User: The target is a DUF4275 domain-containing protein from Anaerobacillus.

Target sequence: MYKVSNITLIKKIDYCVWNVVFQMDGEQMEYTTDFLYLIKEKKWVFNSLITHELTSVVEGNQCIYCGENKIACFVASKDYQKIKTNVVKNKQFLKEVTDELRLPIEEISSDYLVVNNKAEWEKHAEENRFYGNLLRIKNKNM

Starting minibinder: SDEIYERFYVAATIIRRIAARSETEEEARRLSRQVFREVGLEEFIPIFDEFDVAGFMREIKALQ

Reply: Every structure and effect here is a computed prediction, with nothing measured in a lab.

User: Binder Gln34, in helix 2, only grazes target Ile71. Does Q34F weaken the interaction?

Reply: Yes, the predicted interaction weakens. The mutant cannot be placed reliably on the target, so its contacts offer no explanation. The starting design remains the baseline.

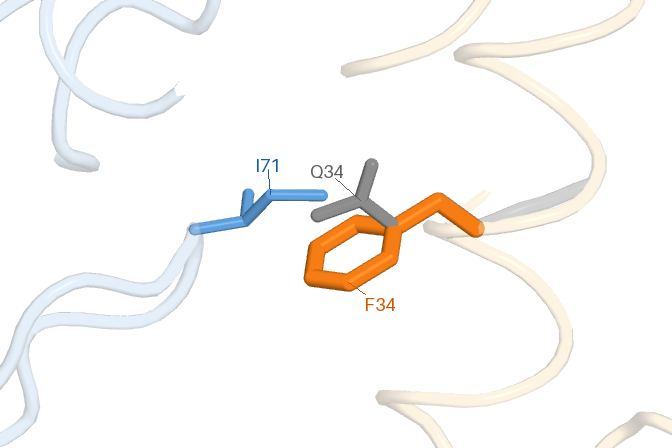
Q34F near target Ile71, with the mutant laid onto the earlier pose, the old side chain gray, the new one orange and the target blue. In every panel, a dashed line is a polar contact in that particular model; only those that persist from model to model count as bonds in the text.

User: Binder Ile47, in helix 3, rests on target Ile137 and Asn141, while binder Ala54, in helix 4, has no lasting contact. Is binding better with I47V/A54G?

Reply: Yes, it is predicted to be better, and this becomes the baseline. Val47 keeps the same partners and Gly54 still has none. Binder Phe8 gains target Leu134 and Leu135, perhaps through better seating, but neither edit can be credited alone.

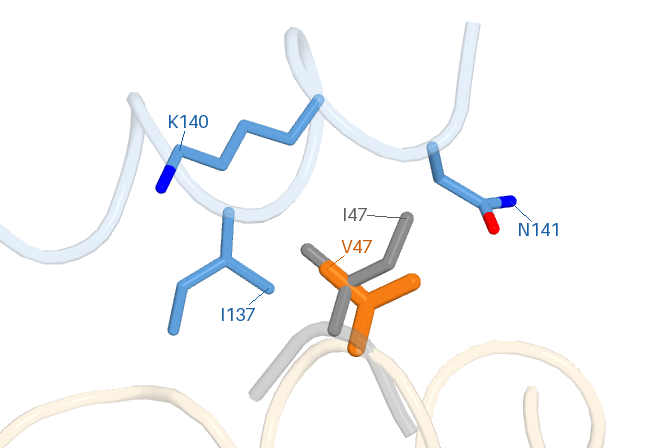
I47V beside target Ile137, Lys140 and Asn141.

User: I'm thinking about F8L/Y9H/F48L. In binder helix 1, Phe8 touches target Leu134, Leu135 and Lys138, and Tyr9 touches target Lys118, Trp121, Tyr131 and Leu135. Binder Phe48, in helix 3, meets target Ile137. Worth it?

Reply: Probably not; binding is predicted to fall sharply. The binder shifts, leaving Leu8 on target Trp121, His9 on target Val115 and Leu48 without a steady partner. Shrinking these aromatic residues together probably leaves the hydrophobic surface poorly covered.

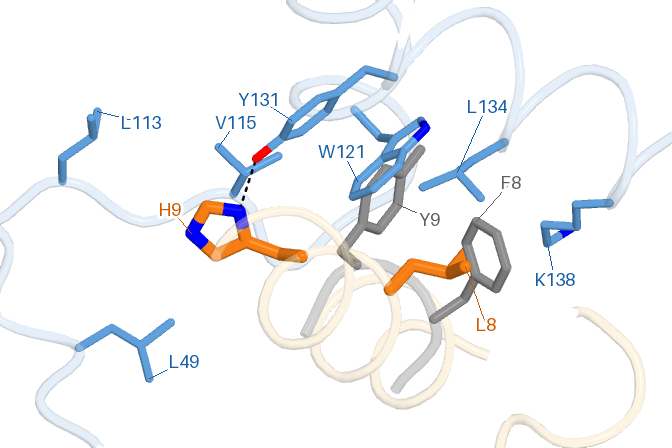
Y9H and F8L among target Val115, Trp121, Tyr131 and Leu134.

User: Binder Ile60, in helix 4, contacts target Ile13 and Phe130. True or false: F8L/I60L, which also removes the ring against target Leu134 and Leu135, would boost affinity.

Reply: False; predicted affinity goes down. In a shifted pose, Leu8 meets target Trp121, Leu134 and Lys138, while Leu60 lies against target Asp14. That charged neighbour may suit leucine poorly, though either edit could be responsible.

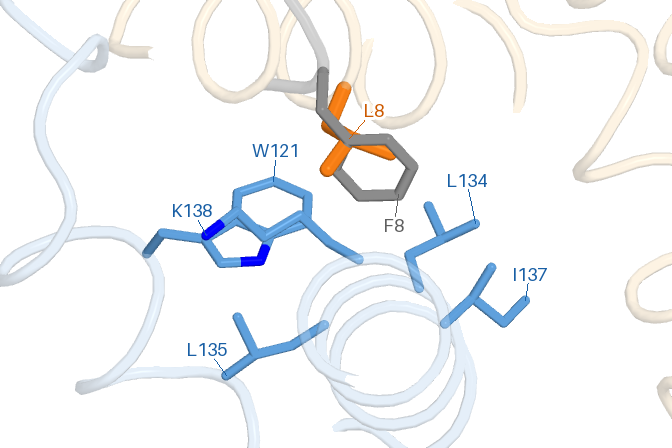
F8L beside target Trp121, Leu134, Leu135 and Lys138.

User: Binder Arg16, in helix 1, forms a salt bridge with target Asp14 and a hydrogen bond to target Asn128. Binder Phe8 and loop residue Phe51 both touch target Leu134. Which binds more tightly, F8I/R16V/F51S or the baseline?

Reply: The baseline, by a wide predicted margin. Ile8 retains target Leu134 and Lys138, but Val16 keeps only target Ile13, and Ser51 has no stable contact. Losing both charge pairing and aromatic packing is a plausible cause.

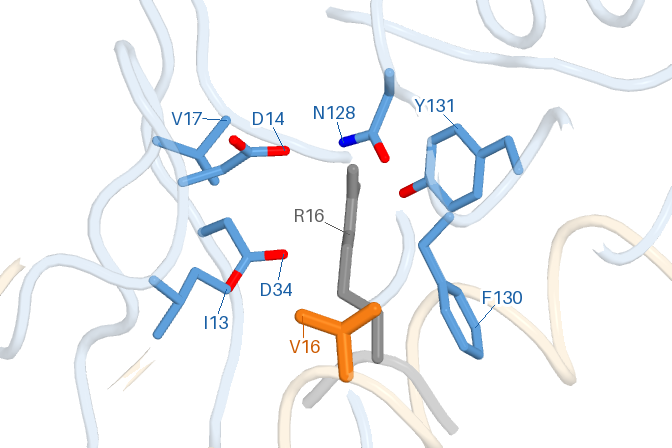
R16V near target Ile13, Asp14, Val17 and Asn128.

User: Rate R21Q/I60A/Q64R. Binder Arg21, in helix 1, pairs with target Glu53, and binder Ile60 covers target Ile13 and Phe130. The binder's terminal Gln64 touches target Lys11 and hydrogen-bonds to the backbone of target Lys12.

Reply: Very harmful, the prediction suggests. Gln21 loses the salt bridge, Ala60 hardly reaches target Ile13, and Arg64 puts positive charge beside target Lys11. Each could contribute.

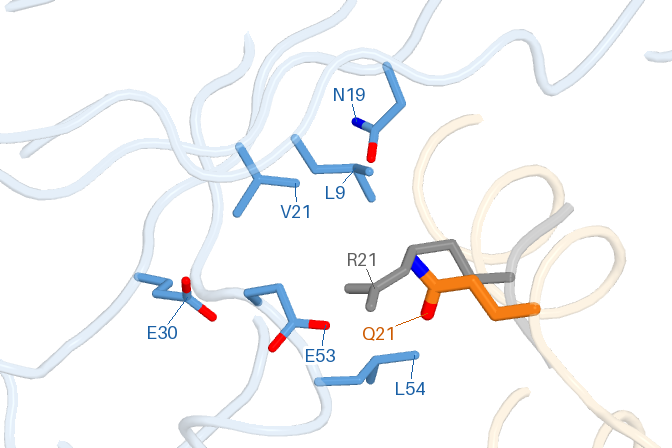
R21Q near target Leu9, Asn19, Glu53 and Leu54.

User: Does Y9H/T13N/L63N weaken the interaction? Binder Tyr9 lies against target Trp121 and Tyr131, Thr13 in helix 1 against target Leu49 and Val115, and Leu63 in helix 4 against target Lys12, Ile13, Asp14 and Phe130.

Reply: Yes, the modelled interaction weakens greatly, and the binder moves. His9 touches only target Val115, and Asn63 only target Asp14. Asn13 adds a hydrogen bond to target Asn47, apparently too little to offset the lost nonpolar packing.

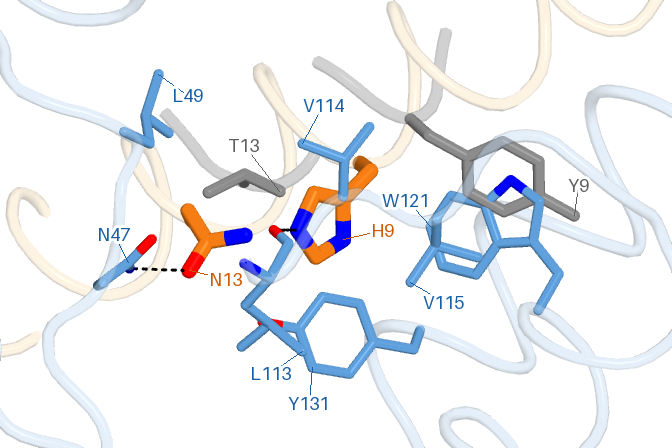
Y9H and T13N among target Asn47, Leu49, Val115 and Trp121.

User: Binder Tyr5, in helix 1, leans on target Lys138. Does the binder do better with Y5W?

Reply: No, predicted binding is much worse. Trp5 reaches target Trp121, Leu135 and Lys138, while binder Phe8 and Tyr9 lose some contacts. The larger ring may disturb its neighbours in this baseline, but the contacts do not clearly explain so large a drop.

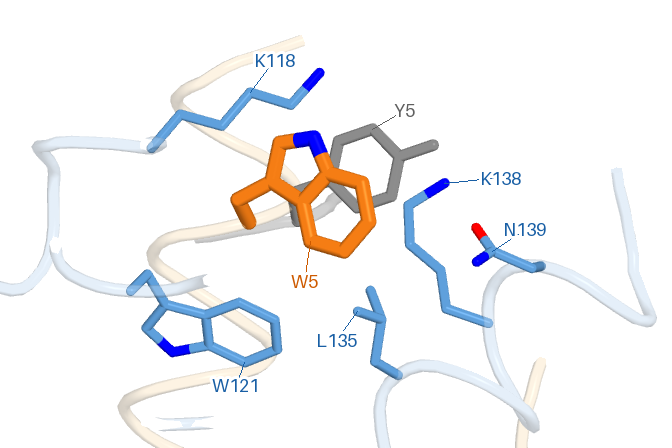
Y5W beside target Trp121, Leu135 and Lys138.

User: I'm considering I18V, where binder helix 1 touches target Leu54. Is it worthwhile?

Reply: Probably not; binding is expected to fall. Val18 still touches Leu54, and contacts rearrange near the start of the helix. The shorter side chain may fill the space less well.

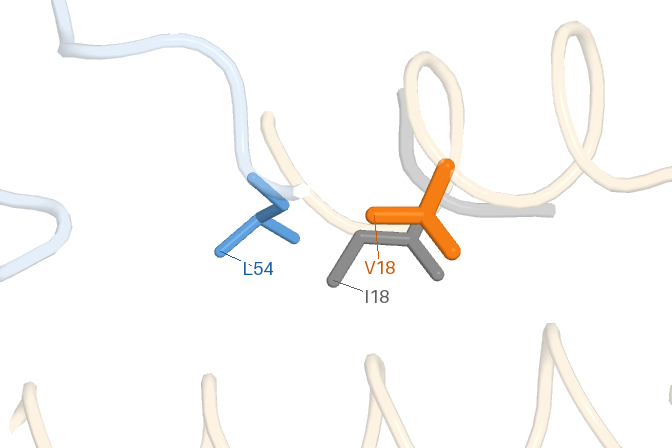
I18V beside target Leu54.

User: Binder Val39, in helix 2, makes no consistent target contact. True or false: V39N would raise affinity.

Reply: True, computed affinity goes up, and V39N joins the baseline. Asn39 only brushes target Ala72, but the pose changes, bringing binder Asp2 and Tyr5 against target Asn117. The benefit may therefore be indirect.

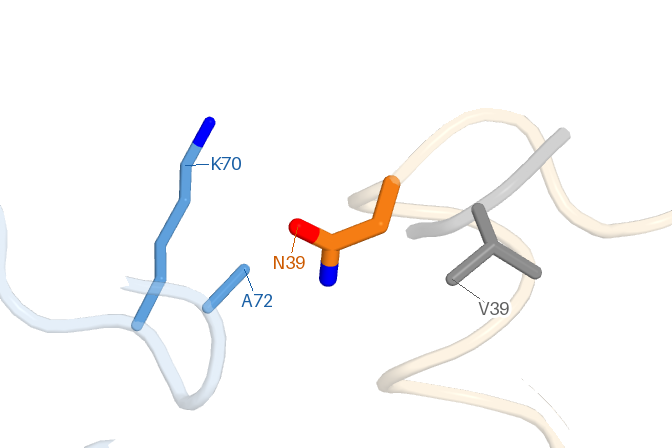
V39N near target Lys70 and Ala72.

User: Binder Arg16 now pairs with target Asp14 and lies along target Ile13, Val17, Phe130 and Tyr131. Compare R16I with the baseline: which binds more tightly?

Reply: The baseline is predicted to bind far more tightly. Ile16 contacts target Phe130, Tyr131 and Leu134 but cannot form the salt bridge. Hydrophobic contact seems a poor substitute for arginine's reach and charge.

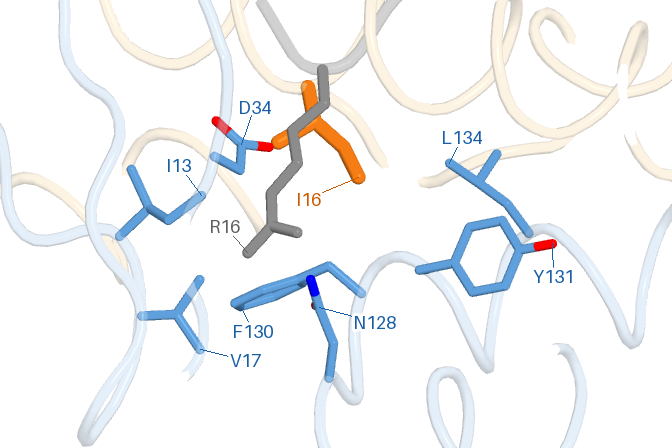
R16I among target Ile13, Phe130, Tyr131 and Leu134.

User: Binder Phe8 now sits among target Trp121, Leu134, Leu135 and Lys138. How do you rate F8Y?

Reply: Most likely very harmful to predicted binding, with no dependable pose to inspect. Tyrosine adds only a hydroxyl, so this largely nonpolar pocket may lack the room or a hydrogen-bond partner for it.

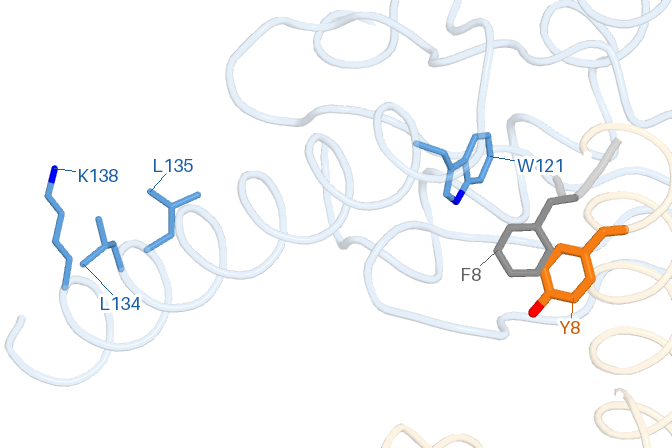
F8Y with target Trp121, Leu134, Leu135 and Lys138.

User: Binder Asp2, in helix 1, touches target Asn117, Phe8 occupies that pocket, and Phe44, in helix 3, meets target Met142. Does D2L/F8K/F44G weaken the interaction?

Reply: Yes, severely in the prediction, and the binder's placement becomes uncertain. Burying lysine's charge could be costly, and glycine could loosen helix 3, but the effects cannot be separated.

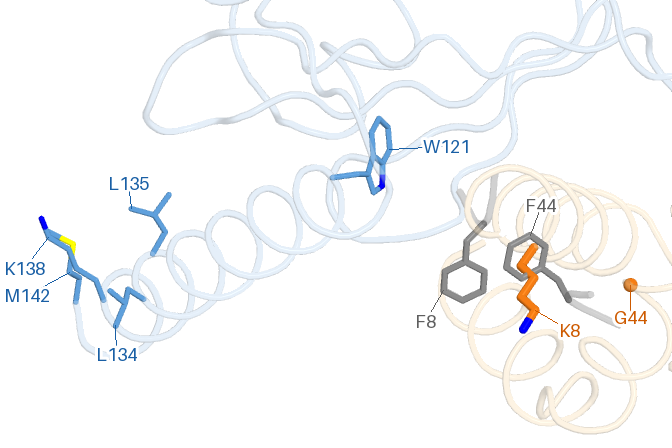
F8K and F44G with target Trp121, Leu134, Lys138 and Met142.

User: Is binding better with Y5H/F8Y/R17S? Binder Tyr5 and Phe8 both contact target Trp121. Binder Arg17, also in helix 1, pairs with target Asp34 and hydrogen-bonds to target Thr32, Thr51 and the Leu49 backbone.

Reply: No, it is predicted to be far worse, and no trustworthy pose emerges. Serine is probably too short for arginine's network, but F8Y alone already does great harm, so the cost of R17S is unknown.

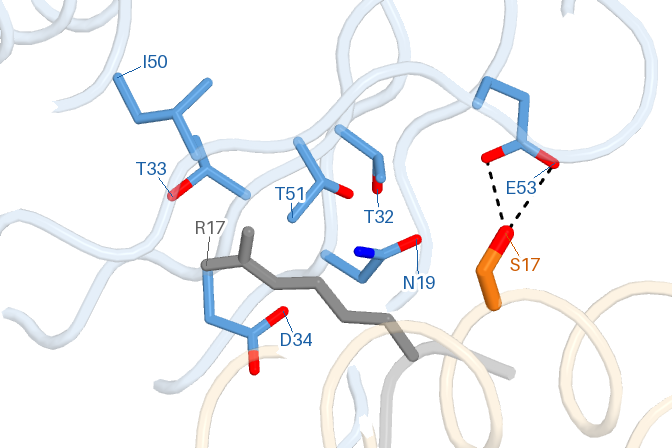
R17S with target Thr32, Thr33, Asp34 and Thr51.

User: Binder Tyr9 now hydrogen-bonds to target Asn47 and nestles among target Leu113, Val115, Trp121 and Tyr131. Is Y9I worth making?

Reply: Probably not; a large loss of binding is predicted. Ile9 keeps only target Trp121. As the histidine mutants also suggest, this site seems to need tyrosine's long ring, and perhaps its hydroxyl.

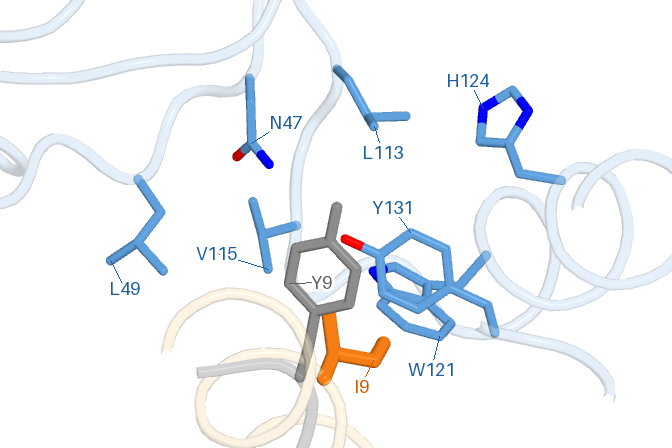
Y9I among target Asn47, Leu113, Val115, Trp121 and Tyr131.

User: Binder Phe8 fills the pocket by target Trp121 and Leu134, and binder Phe48 also touches Leu134. True or false: F8L/F48L would boost affinity.

Reply: False; predicted affinity stays about level, and the baseline is kept. Leu8 contacts target Trp121 and Lys138, and Leu48 has no regular partner. Leucine preserves the nonpolar character, and new contacts from binder Ile4 to target Met142 and binder Glu50 to target Lys140 may compensate for its smaller size.

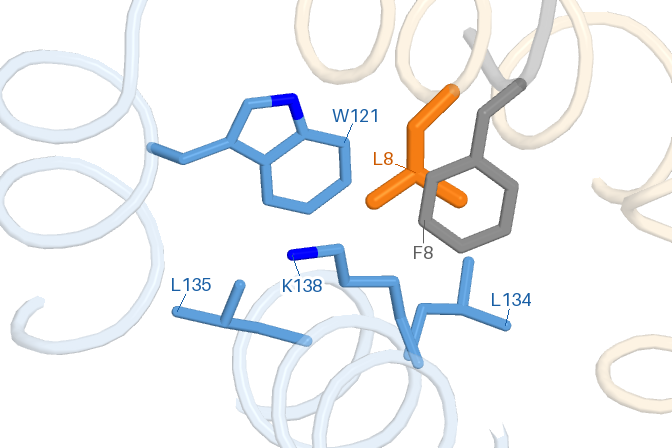
F8L among target Trp121, Leu134, Leu135 and Lys138.

User: Binder Tyr5 touches target Asn117, Lys118, Trp121 and Lys138. Binder Val35, in helix 2, meets target Ile71, and Phe56, in helix 4, meets target Phe130. Which binds more tightly, Y5W/V35S/F56L or the baseline?

Reply: The mutant is predicted to, and it becomes the baseline. Trp5 keeps those partners and adds target Leu135, Ser35 just skims Ile71, and Leu56 stays on Phe130. The broader ring may help, but Y5W alone hurts in the earlier baseline, so any benefit seems to depend on V39N or the accompanying edits.

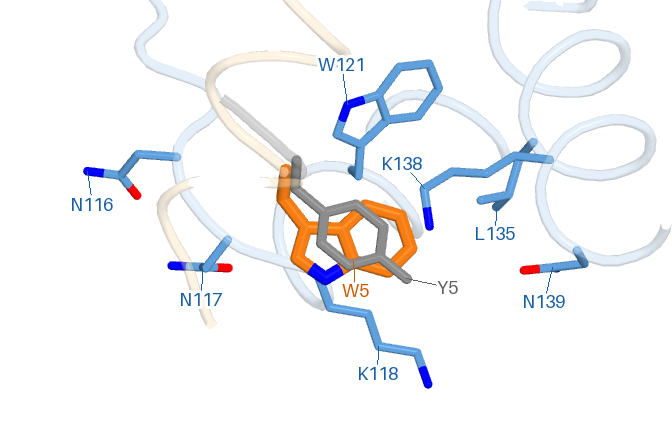
Y5W among target Asn117, Lys118, Trp121, Leu135 and Lys138.

User: Rate W5Y/E6D/E50A. Binder Trp5 has the contacts just described, and neighbouring Glu6 touches target Asn116. Binder Glu50, in helix 3, pairs with target Lys140 and hydrogen-bonds to target Asn141.

Reply: Harmful, going by the prediction. Asp6 keeps target Asn116, but Tyr5 makes only glancing contact there, and Ala50 loses both polar links. Reduced ring packing and the missing salt bridge may both matter.

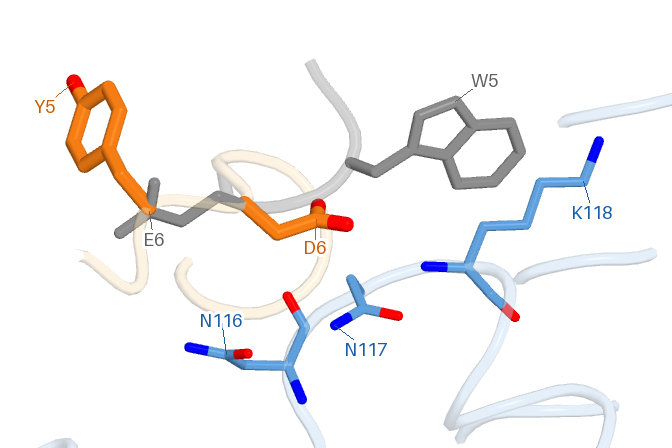
W5Y and E6D near target Asn116, Asn117 and Lys118, with the old binder laid onto the new pose.

User: Binder Phe8 contacts target Trp121, Leu134 and Lys138, Leu56 contacts target Phe130, and Ile60 contacts target Ile13. Does F8Y/L56R/I60A weaken the interaction?

Reply: Yes, the computed interaction is far weaker, with no reliable pose. F8Y may suffice to explain it, though adding charge and removing bulk on the nonpolar face of helix 4 could contribute.

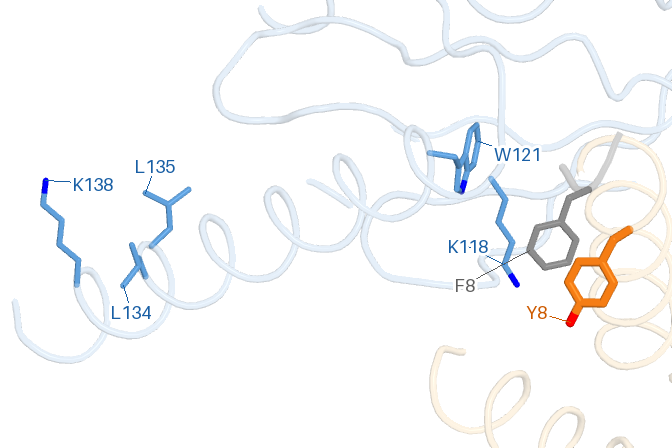
F8Y with target Lys118, Trp121, Leu134 and Lys138.

User: Which design comes out best overall?

Reply: The one carrying Y5W/V35S/V39N/I47V/A54G/F56L, which has a confidently modelled interface and is predicted to bind far better than the start.

Final sequence: SDEIWERFYVAATIIRRIAARSETEEEARRLSRQSFRENGLEEFIPVFDEFDVGGLMREIKALQ

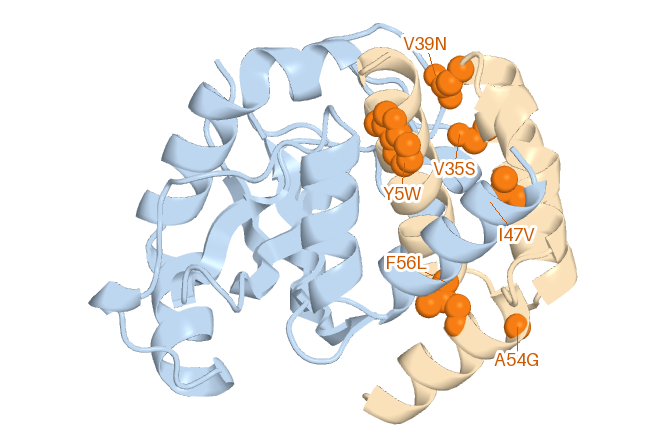
The whole final complex, with the target pale blue, the binder pale orange and the side chains that differ from the start as orange spheres.

User: What does this target want from a binder?

Reply: The predictions favor a helix 1 that begins with aromatic residues around target Trp121. Binder position 8 suits phenylalanine, with leucine tolerated in one combination. Position 9 prefers tyrosine, and position 5 takes tyrosine or tryptophan depending on the surrounding sequence.

Further along, they favor long, positive side chains: binder Arg16, Arg17 and Arg21 pair with target Asp14, Asp34 and Glu53 respectively, although only Arg16 is tested alone. Binder position 18 prefers isoleucine to valine.

Around that helix, the favored design sets binder Val47, Phe51, Leu56, Ile60 and Leu63 against nonpolar target residues such as Ile13, Phe130 and Ile137. It also links binder Asn39 to target Lys70 and binder Glu50 to target Lys140. Apart from Asn39, the support for these comes from combined edits.

The predictions argue against a hydroxyl or charge at binder position 8, smaller residues at 9, short hydrophobic replacements for Arg16, and phenylalanine at 34.